Nanobody designs against a sigma-70 region 2 domain protein

The starting design is a 126-residue nanobody that sits against the helices of an RNA polymerase sigma-70 region 2 domain-containing protein from Eubacteriales. Structures and binding effects here are model predictions, not experimental findings.

Target sequence: MLAFYLSLIDSPEARTKFENIYYSYRSVMFHSANQVLHNAHDAEDIVADSFLAVINILDAIDSTDEDKHGI

Starting design: QVQLVESGGGLVQPGGSLRLSCAASGSIFSVRFSGWYRQAPGKQRELVAHIRSSGSTNYADSVKGRFTISRDNAKNTVYLQMNSLKPEDTAVYYCNEMGIVSLEDLGDLPGFLVSWGQGTQVTVSS

Co-folded model of the target and the binder:
Amino acid sequence: MLAFYLSLIDSPEARTKFENIYYSYRSVMFHSANQVLHNAHDAEDIVADSFLAVINILDAIDSTDEDKHGI
Amino acid sequence: QVQLVESGGGLVQPGGSLRLSCAASGSIFSVRFSGWYRQAPGKQRELVAHIRSSGSTNYADSVKGRFTISRDNAKNTVYLQMNSLKPEDTAVYYCNEMGIVSLEDLGDLPGFLVSWGQGTQVTVSS
């Protein structure tokens, strides 16, 4: 999965940020979602949806510049 | 911090309808999943319906065809339309949301939050 996410990111700086986020949060995201869902497949879907949202956030920051701060 | 506030519960006759709302306030986050759960006295909390950020929905078998989950992102509100209500639907209904908090709320790193509402009572009785 990490290689797939990285393939969606063009900027080396954004790739490095994403890797740090991925390793820092993947296990916590899965555990938190699965405690609600009690379904590993559904929990993995939420984790995937969340990391795709992170990629969009990182792309928005890179494409707008350092002085603009979106969500 | 995200706060979820449920509303729309109450007493209704069998065959009736109710619409539950769950409004999110506080730090607004990018919602990845919204769901409704219910818990009847003496029973475990059970899934009623989910909606993903893609719009994909999933329902418990016991409510399919009668309940509809939807989300209005402009209002940060998720809804549960409950039709053809039965006494077996009597429970406390809880909303749940999971999502990404903006980078500004957590500095340079995004956060992942799981939030629950306080519950709203639905009673279906003659």

Residues are numbered sequentially along each chain, not by an antibody scheme. The binder's long CDR3 covers a mostly nonpolar surface. Met98 meets target Ala33, Val36, Leu37 and Ile46; Ile100 meets target Met29 and Ser50; and Phe112 meets target Met29, Ser32 and Ile46. Binder Leu103, Leu109, Pro110 and Val114 reach target Ile57, Tyr25, Ile21 and Ser32, respectively.

Elsewhere on the binder, CDR1 Phe33 rests on target Ile46, CDR2 Arg52 forms salt bridges with target Asp45 and Asp49, and framework Tyr37 and Trp116 flank target Val36. Every edit is made on the binder and compared with the baseline, the best design at that point.

Round 1. Ile100Ala shortens the CDR3 side chain that touches target Met29 and Ser50. Predicted binding is down against the baseline. The variant has no reliable placement on the target, perhaps because a lone methyl group offers too little nonpolar surface here. Ile100 stays.

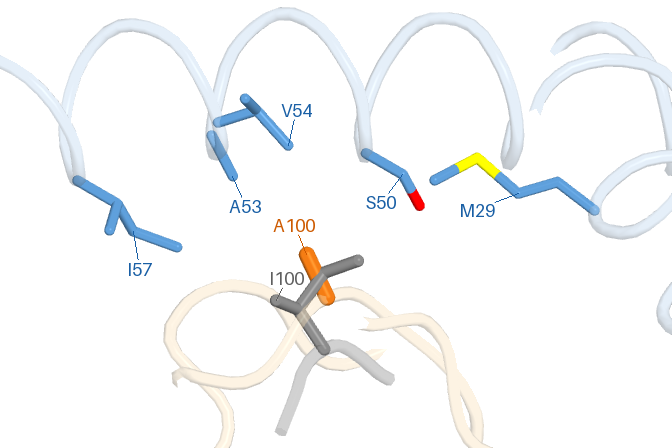
Ile100Ala near target Met29, Ser50, Ala53, Val54 and Ile57, with the old side chain gray, the new one orange and target residues blue. Dashes in these pictures mark polar contacts in a single prediction; the text counts only contacts that most of the models share.

Round 2. Ser102Leu replaces a CDR3 serine that has no lasting target contact. The predicted outcome for engagement of the target is essentially no change. Leu102 reaches target Ile57, but binder Leu109 loses target Tyr25, so one nonpolar contact may simply offset the other. The edit is not kept.

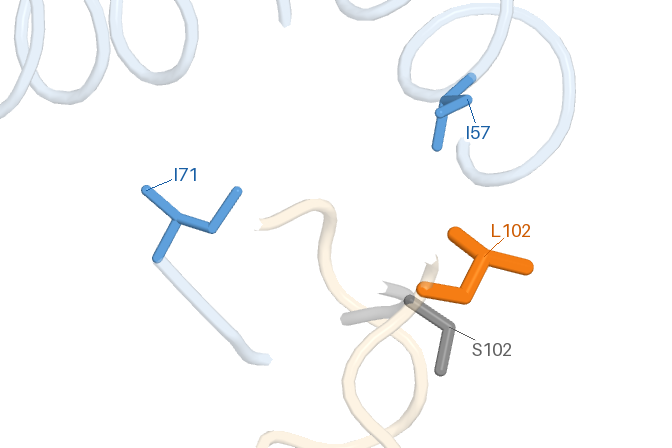
Ser102Leu with target Ile57 and Ile71.

Round 3. Phe33Met swaps the CDR1 ring resting on target Ile46 for a flexible, unbranched side chain. The prediction is that it strengthens binding. Met33 keeps Ile46 and adds target Leu37, while binder Val31 gains target Asp49. Methionine can probably bend toward both aliphatic residues in a way the rigid ring cannot. This variant becomes the baseline.

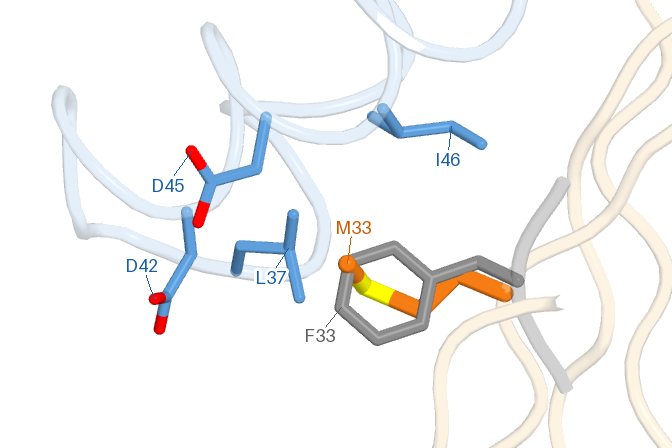
Phe33Met with target Leu37, Asp42, Asp45 and Ile46.

Round 4. Arg52His and Phe112Met come together. Arg52 pairs with target Asp45 and Asp49, and Phe112 lies against target Met29, Ser32 and Ile46. The variant is predicted to be a far worse binder than the baseline. His52 only grazes target Ile46 and Asp49, and Met112 retains just Met29. The binder moves, its Val31 leaves target Asp49, Ser50 and Ala53, and its Arg32 takes up a salt bridge with Asp49. Short, mostly neutral histidine is probably a poor substitute for arginine, but the two edits' effects cannot be separated. Neither is kept.

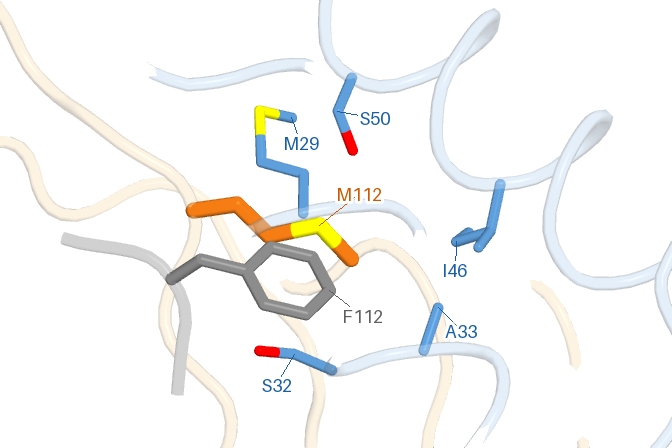
Phe112Met with target Met29, Ser32, Ala33, Ile46 and Ser50.

Round 5. Met33Val puts a short, branched side chain where methionine spans target Leu37 and Ile46. With it in place, modelled binding is weaker than for the baseline. Val33 reaches only Ile46. Binder His50 picks up Leu37, but Met98 loses target Ile46 and Val114 loses target Ser32. Being nonpolar seems insufficient here without methionine's reach, and Met33 stays.

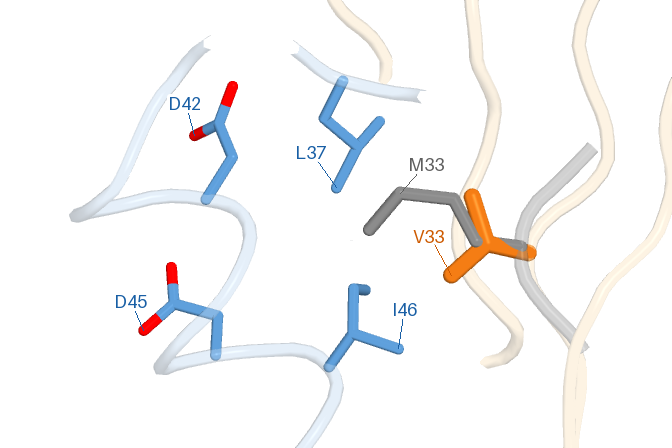
Met33Val with target Leu37, Asp42, Asp45 and Ile46.

Round 6. Ile100Glu brings a negative charge to the position touching target Met29 and Ser50. Predicted binding is sharply down against the baseline. No dependable binding geometry emerges. A carboxylate is probably costly to bury beside methionine, and nearby target Asp49 may repel it. The edit is dropped.

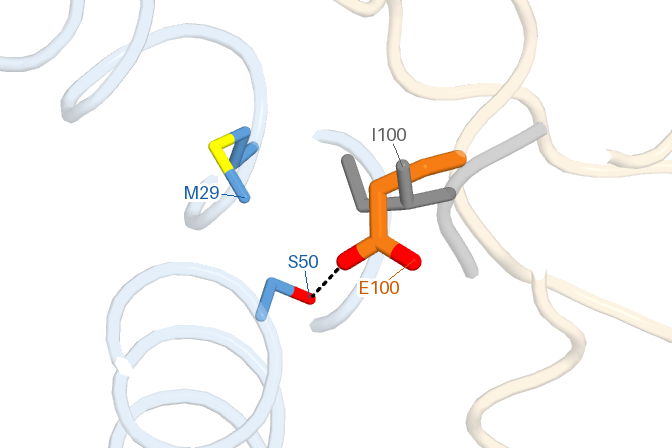
Ile100Glu with target Met29 and Ser50.

Round 7. Asn96Glu changes a residue at the base of CDR3 that only brushes target Val36. The computed outcome for engagement is a loss. Glu96 makes fuller contact with Val36, but valine offers nothing to compensate a charge, so the closer approach may cost more than it returns. Asn96 stays.

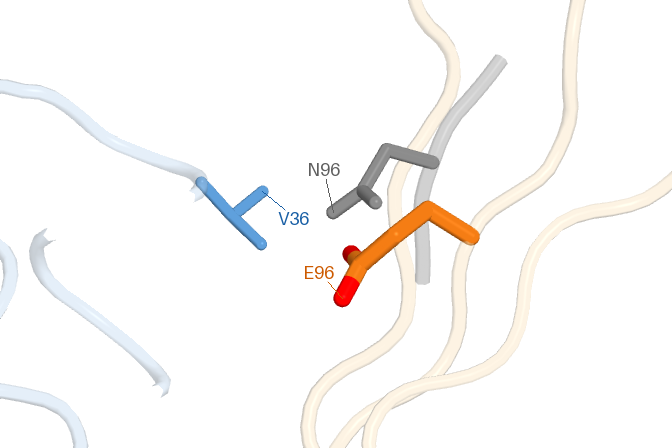
Asn96Glu with target Val36.

Round 8. Met98Ala trims the side chain nestled among target Ala33, Val36, Leu37 and Ile46. The edit is expected to weaken binding greatly. The variant finds no well-defined position on the target. Alanine presumably leaves a gap in this hydrophobic cluster, which suggests that Met98 is an anchor. The baseline is unchanged.

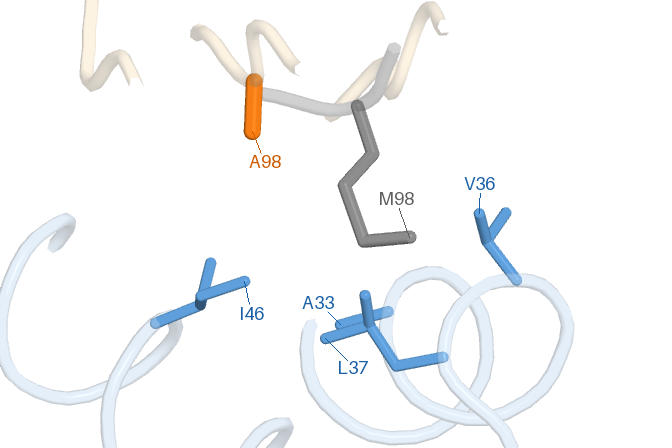
Met98Ala with target Ala33, Val36, Leu37 and Ile46.

Round 9. Phe112Lys replaces the ring against target Met29, Ser32 and Ile46 with a flexible, positive side chain. The variant is predicted to be a worse binder than the baseline. Lys112 holds no consistent contact, and the binder repositions. Its Phe29 gains target Ile57, Arg52 pairs with target Asp42 and Leu109 gains target Met29, while Val31 loses target Asp49, Ser50 and Ala53. Lysine probably favors water over this nonpolar patch, leaving the ring's place unfilled. Phe112 stays.

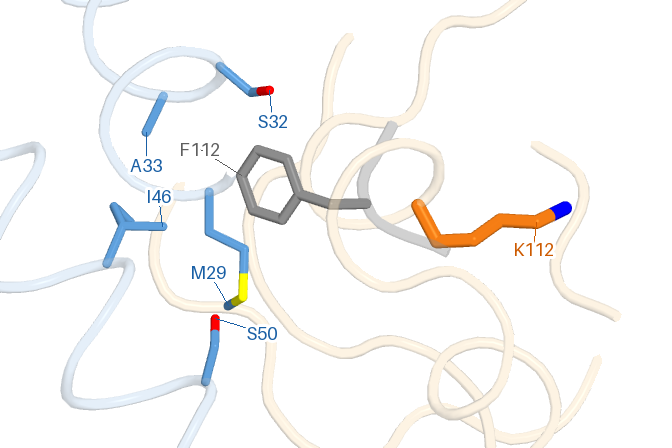
Phe112Lys with target Met29, Ser32, Ala33, Ile46 and Ser50.

Round 10. Phe112Asp puts a short, negative side chain in place of the same ring, beside target Met29, Ser32 and Ile46. With it, modelled binding is far weaker than for the baseline. The placement of the binder becomes uncertain. Aspartate likely both removes the hydrophobic cover and brings a charge that is hard to bury. It is not kept.

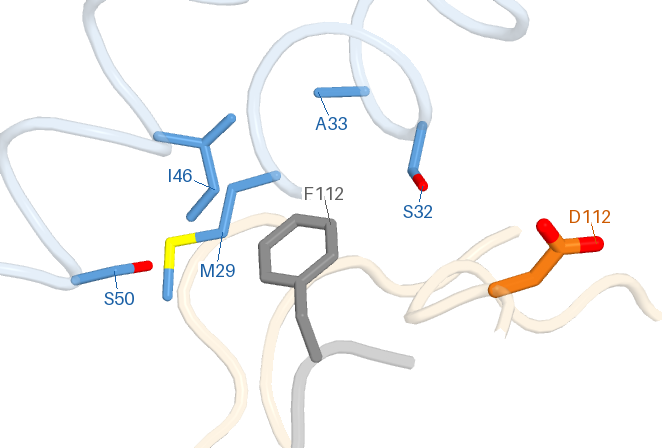
Phe112Asp laid onto the earlier design's pose, with target Met29, Ser32, Ala33, Ile46 and Ser50.

Round 11. Ser102Leu is tried on the Met33 baseline, where the serine still has no persistent target contact. Predicted binding is up. Leu102 meets target Ile57 and binder Phe112 gains target Ser50. Meanwhile, binder Val31, Leu103 and Pro110 lose target Ser50, Ile57 and Tyr25, respectively. Leucine is a plausible partner for isoleucine, but the contacts do not explain why it helps here and not in round 2; the effect may depend on the background. The variant becomes the baseline.

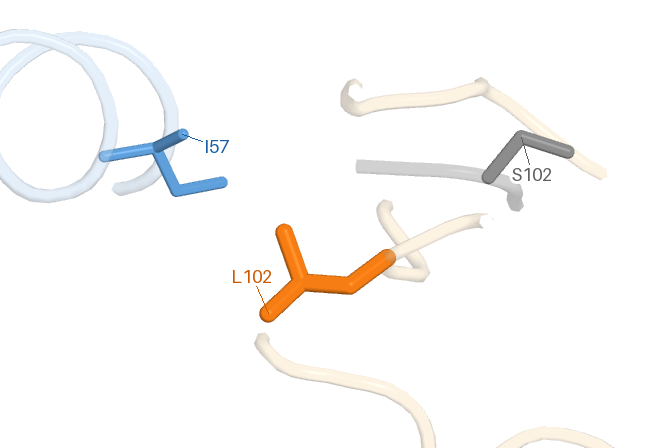
Ser102Leu with target Ile57.

Round 12. Met33Tyr and Asn58Arg come together. Met33 touches target Leu37 and Ile46, while CDR2 Asn58 only skims target Asp42. The predicted outcome for engagement is a loss. Tyr33 keeps Ile46 and hydrogen-bonds to target Asp49 but gives up Leu37. Arg58 forms a salt bridge with Asp42, and binder Phe112 loses target Ser50. The new polar links may not repay the lost nonpolar fit, though neither edit is tested alone. Both are dropped.

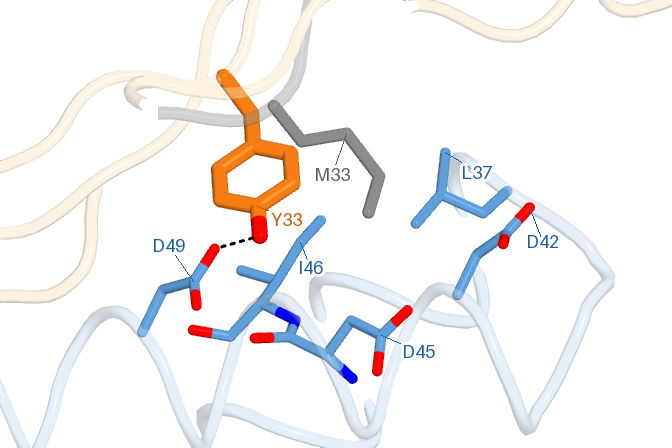
Met33Tyr with target Leu37, Asp42, Asp45, Ile46 and Asp49.

Round 13. Met33Ser makes the side chain spanning target Leu37 and Ile46 small and polar. The prediction is that it weakens binding. Ser33 has only a faint contact with Ile46, although binder Asn96 settles against target Val36 and Ile100 gains target Val54. Like phenylalanine, valine and tyrosine, serine misses Leu37, which supports the idea that reaching both residues matters. Met33 stays.

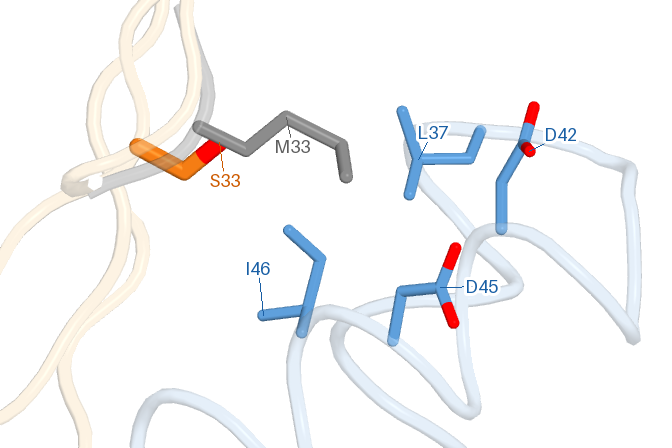
Met33Ser with target Leu37, Asp42, Asp45 and Ile46.

Round 14. Met98Gly and Phe112Tyr come together. Met98 sits among target Ala33, Val36, Leu37 and Ile46, and Phe112 now touches target Met29, Ile46 and Ser50. The variant is predicted to be a far worse binder than the baseline. It has no trustworthy pose. Given the alanine result, removing the Met98 side chain could be enough, but the tyrosine may also contribute. Neither edit is kept.

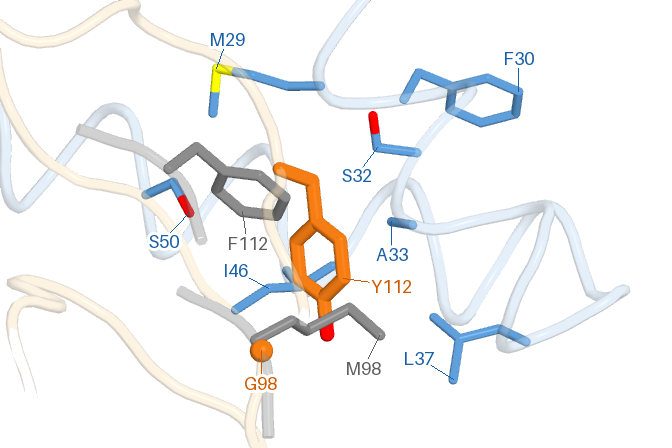
Phe112Tyr and Met98Gly laid onto the earlier design's pose, with target Met29, Phe30, Ser32, Ala33, Leu37, Ile46 and Ser50.

Round 15. Phe112Tyr alone adds a hydroxyl to the ring touching target Met29, Ile46 and Ser50. With it in place, modelled binding is far weaker than for the baseline. The binder shifts and Tyr112 keeps only Met29. The site probably lacks room or a suitable partner for the hydroxyl, so an aromatic ring is not sufficient by itself. Phe112 stays.

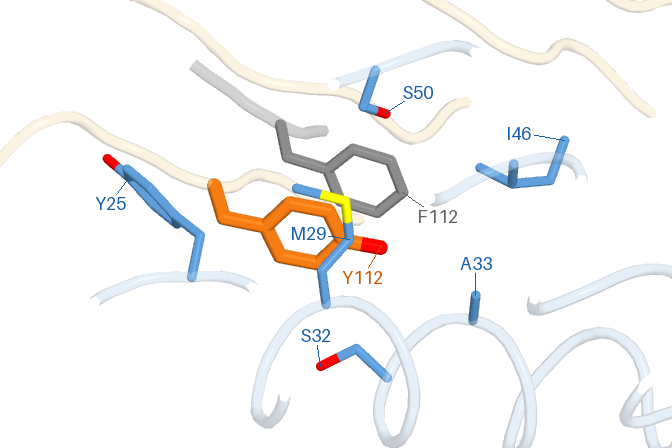
Phe112Tyr with target Tyr25, Met29, Ser32, Ala33, Ile46 and Ser50.

Round 16. Asn96Ser and Gly99Tyr change two CDR3 residues with marginal contacts: Asn96 with target Val36, and Gly99 with target Ile46 and Ser50. Predicted binding is sharply down against the baseline. The complex has no reliably defined arrangement. A large ring in place of glycine could crowd the target helix or distort the loop, but the serine's share is unknown. Both edits are dropped.

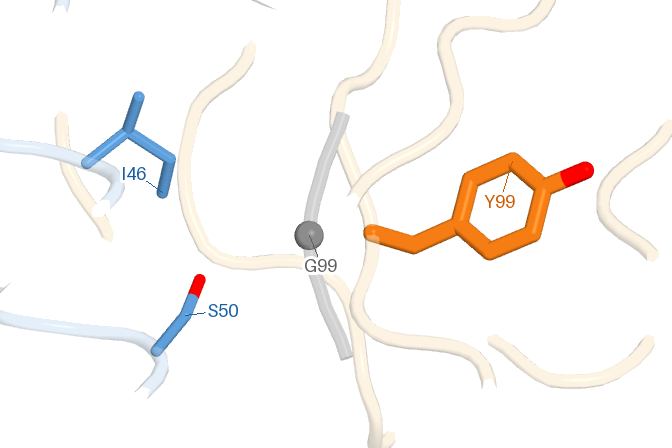
Gly99Tyr laid onto the earlier design's pose, with target Ile46 and Ser50.

Round 17. Ile100Pro and Pro110Val add a proline at one point in CDR3 and remove one at another. In this baseline, Ile100 touches target Ser50 and Ala53, and Pro110 touches target Ile57. The computed outcome for engagement is an improvement. The pose changes, with Pro100 keeping Ser50 and the Val110 backbone hydrogen-bonding to target Tyr25. Binder Glu104 gains target Ile57, the Leu106 backbone hydrogen-bonds to target Lys17, and Leu109 gains target Met29, while Phe112 loses Ser50. Proline remains nonpolar but restricts the backbone, so moving it may reshape the loop to suit the target. The credit belongs to the pair, and the variant becomes the baseline.

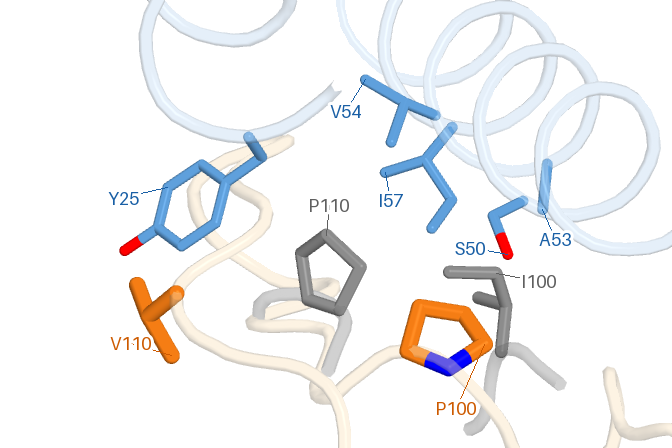
Ile100Pro and Pro110Val with target Tyr25, Ser50, Ala53, Val54 and Ile57.

Round 18. Asn58Tyr enlarges the CDR2 residue that lightly touches target Asp42. The edit is expected to leave binding about unchanged. Tyr58 makes no sustained target contact, which suggests that the position lies at the edge of the interface. Asn58 stays.

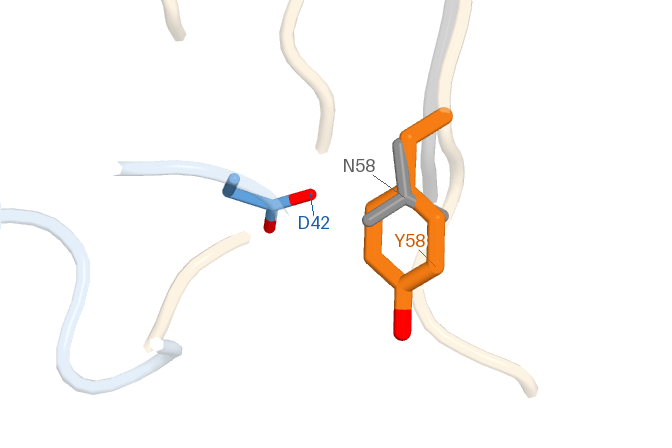
Asn58Tyr with target Asp42.

The best design overall is the round 17 variant, carrying Phe33Met, Ile100Pro, Ser102Leu and Pro110Val. It is predicted to bind far better than the starting design, and its interface is modelled with confidence.

Final design: QVQLVESGGGLVQPGGSLRLSCAASGSIFSVRMSGWYRQAPGKQRELVAHIRSSGSTNYADSVKGRFTISRDNAKNTVYLQMNSLKPEDTAVYYCNEMGPVLLEDLGDLVGFLVSWGQGTQVTVSS

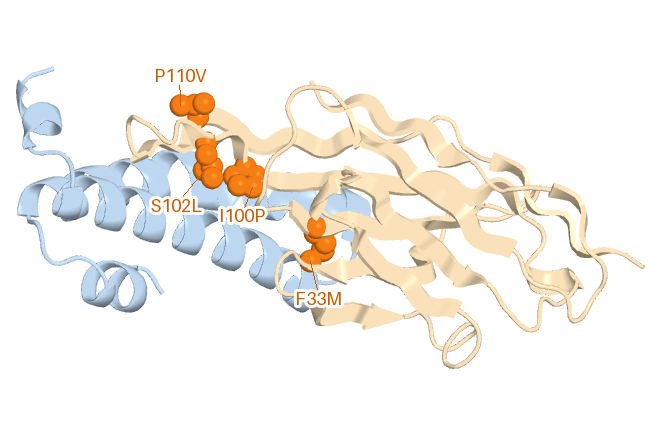
The whole final complex, with the target pale blue, the binder pale orange and the side chains that differ from the start as orange spheres.

For this target, the predictions favor a closely fitted hydrophobic core. Binder position 98 suits a long nonpolar side chain, methionine here, among target Ala33, Val36, Leu37 and Ile46. Position 112 favors phenylalanine against target Met29, Ser32, Ala33 and Ile46. Position 33 favors methionine, the only residue tried there that reaches both target Leu37 and Ile46.

Around that core, the favored design places Leu102 on target Ile57 and spreads Leu109 over target Ile21, Tyr25, Met29 and Val54. Pro100 and Val110 are favored as a pair, in a loop whose backbone hydrogen-bonds to target Lys17 and Tyr25. Binder Tyr37 and Trp116 still flank target Val36. At the acidic edge, binder Arg52 pairs with target Asp45 and Asp49, and His50 hydrogen-bonds to target Asp42, though neither is tested alone.

The predictions argue against shrinking binder position 98, short side chains at 33, alanine at 100, glutamate at 96 or 100, and either charge or an added hydroxyl at 112. Bulk at Gly99 is suspect, on the evidence of a paired edit. An added contact does not by itself improve predicted binding, and polar contacts at the edge do not appear to make up for a poorer fit in the core.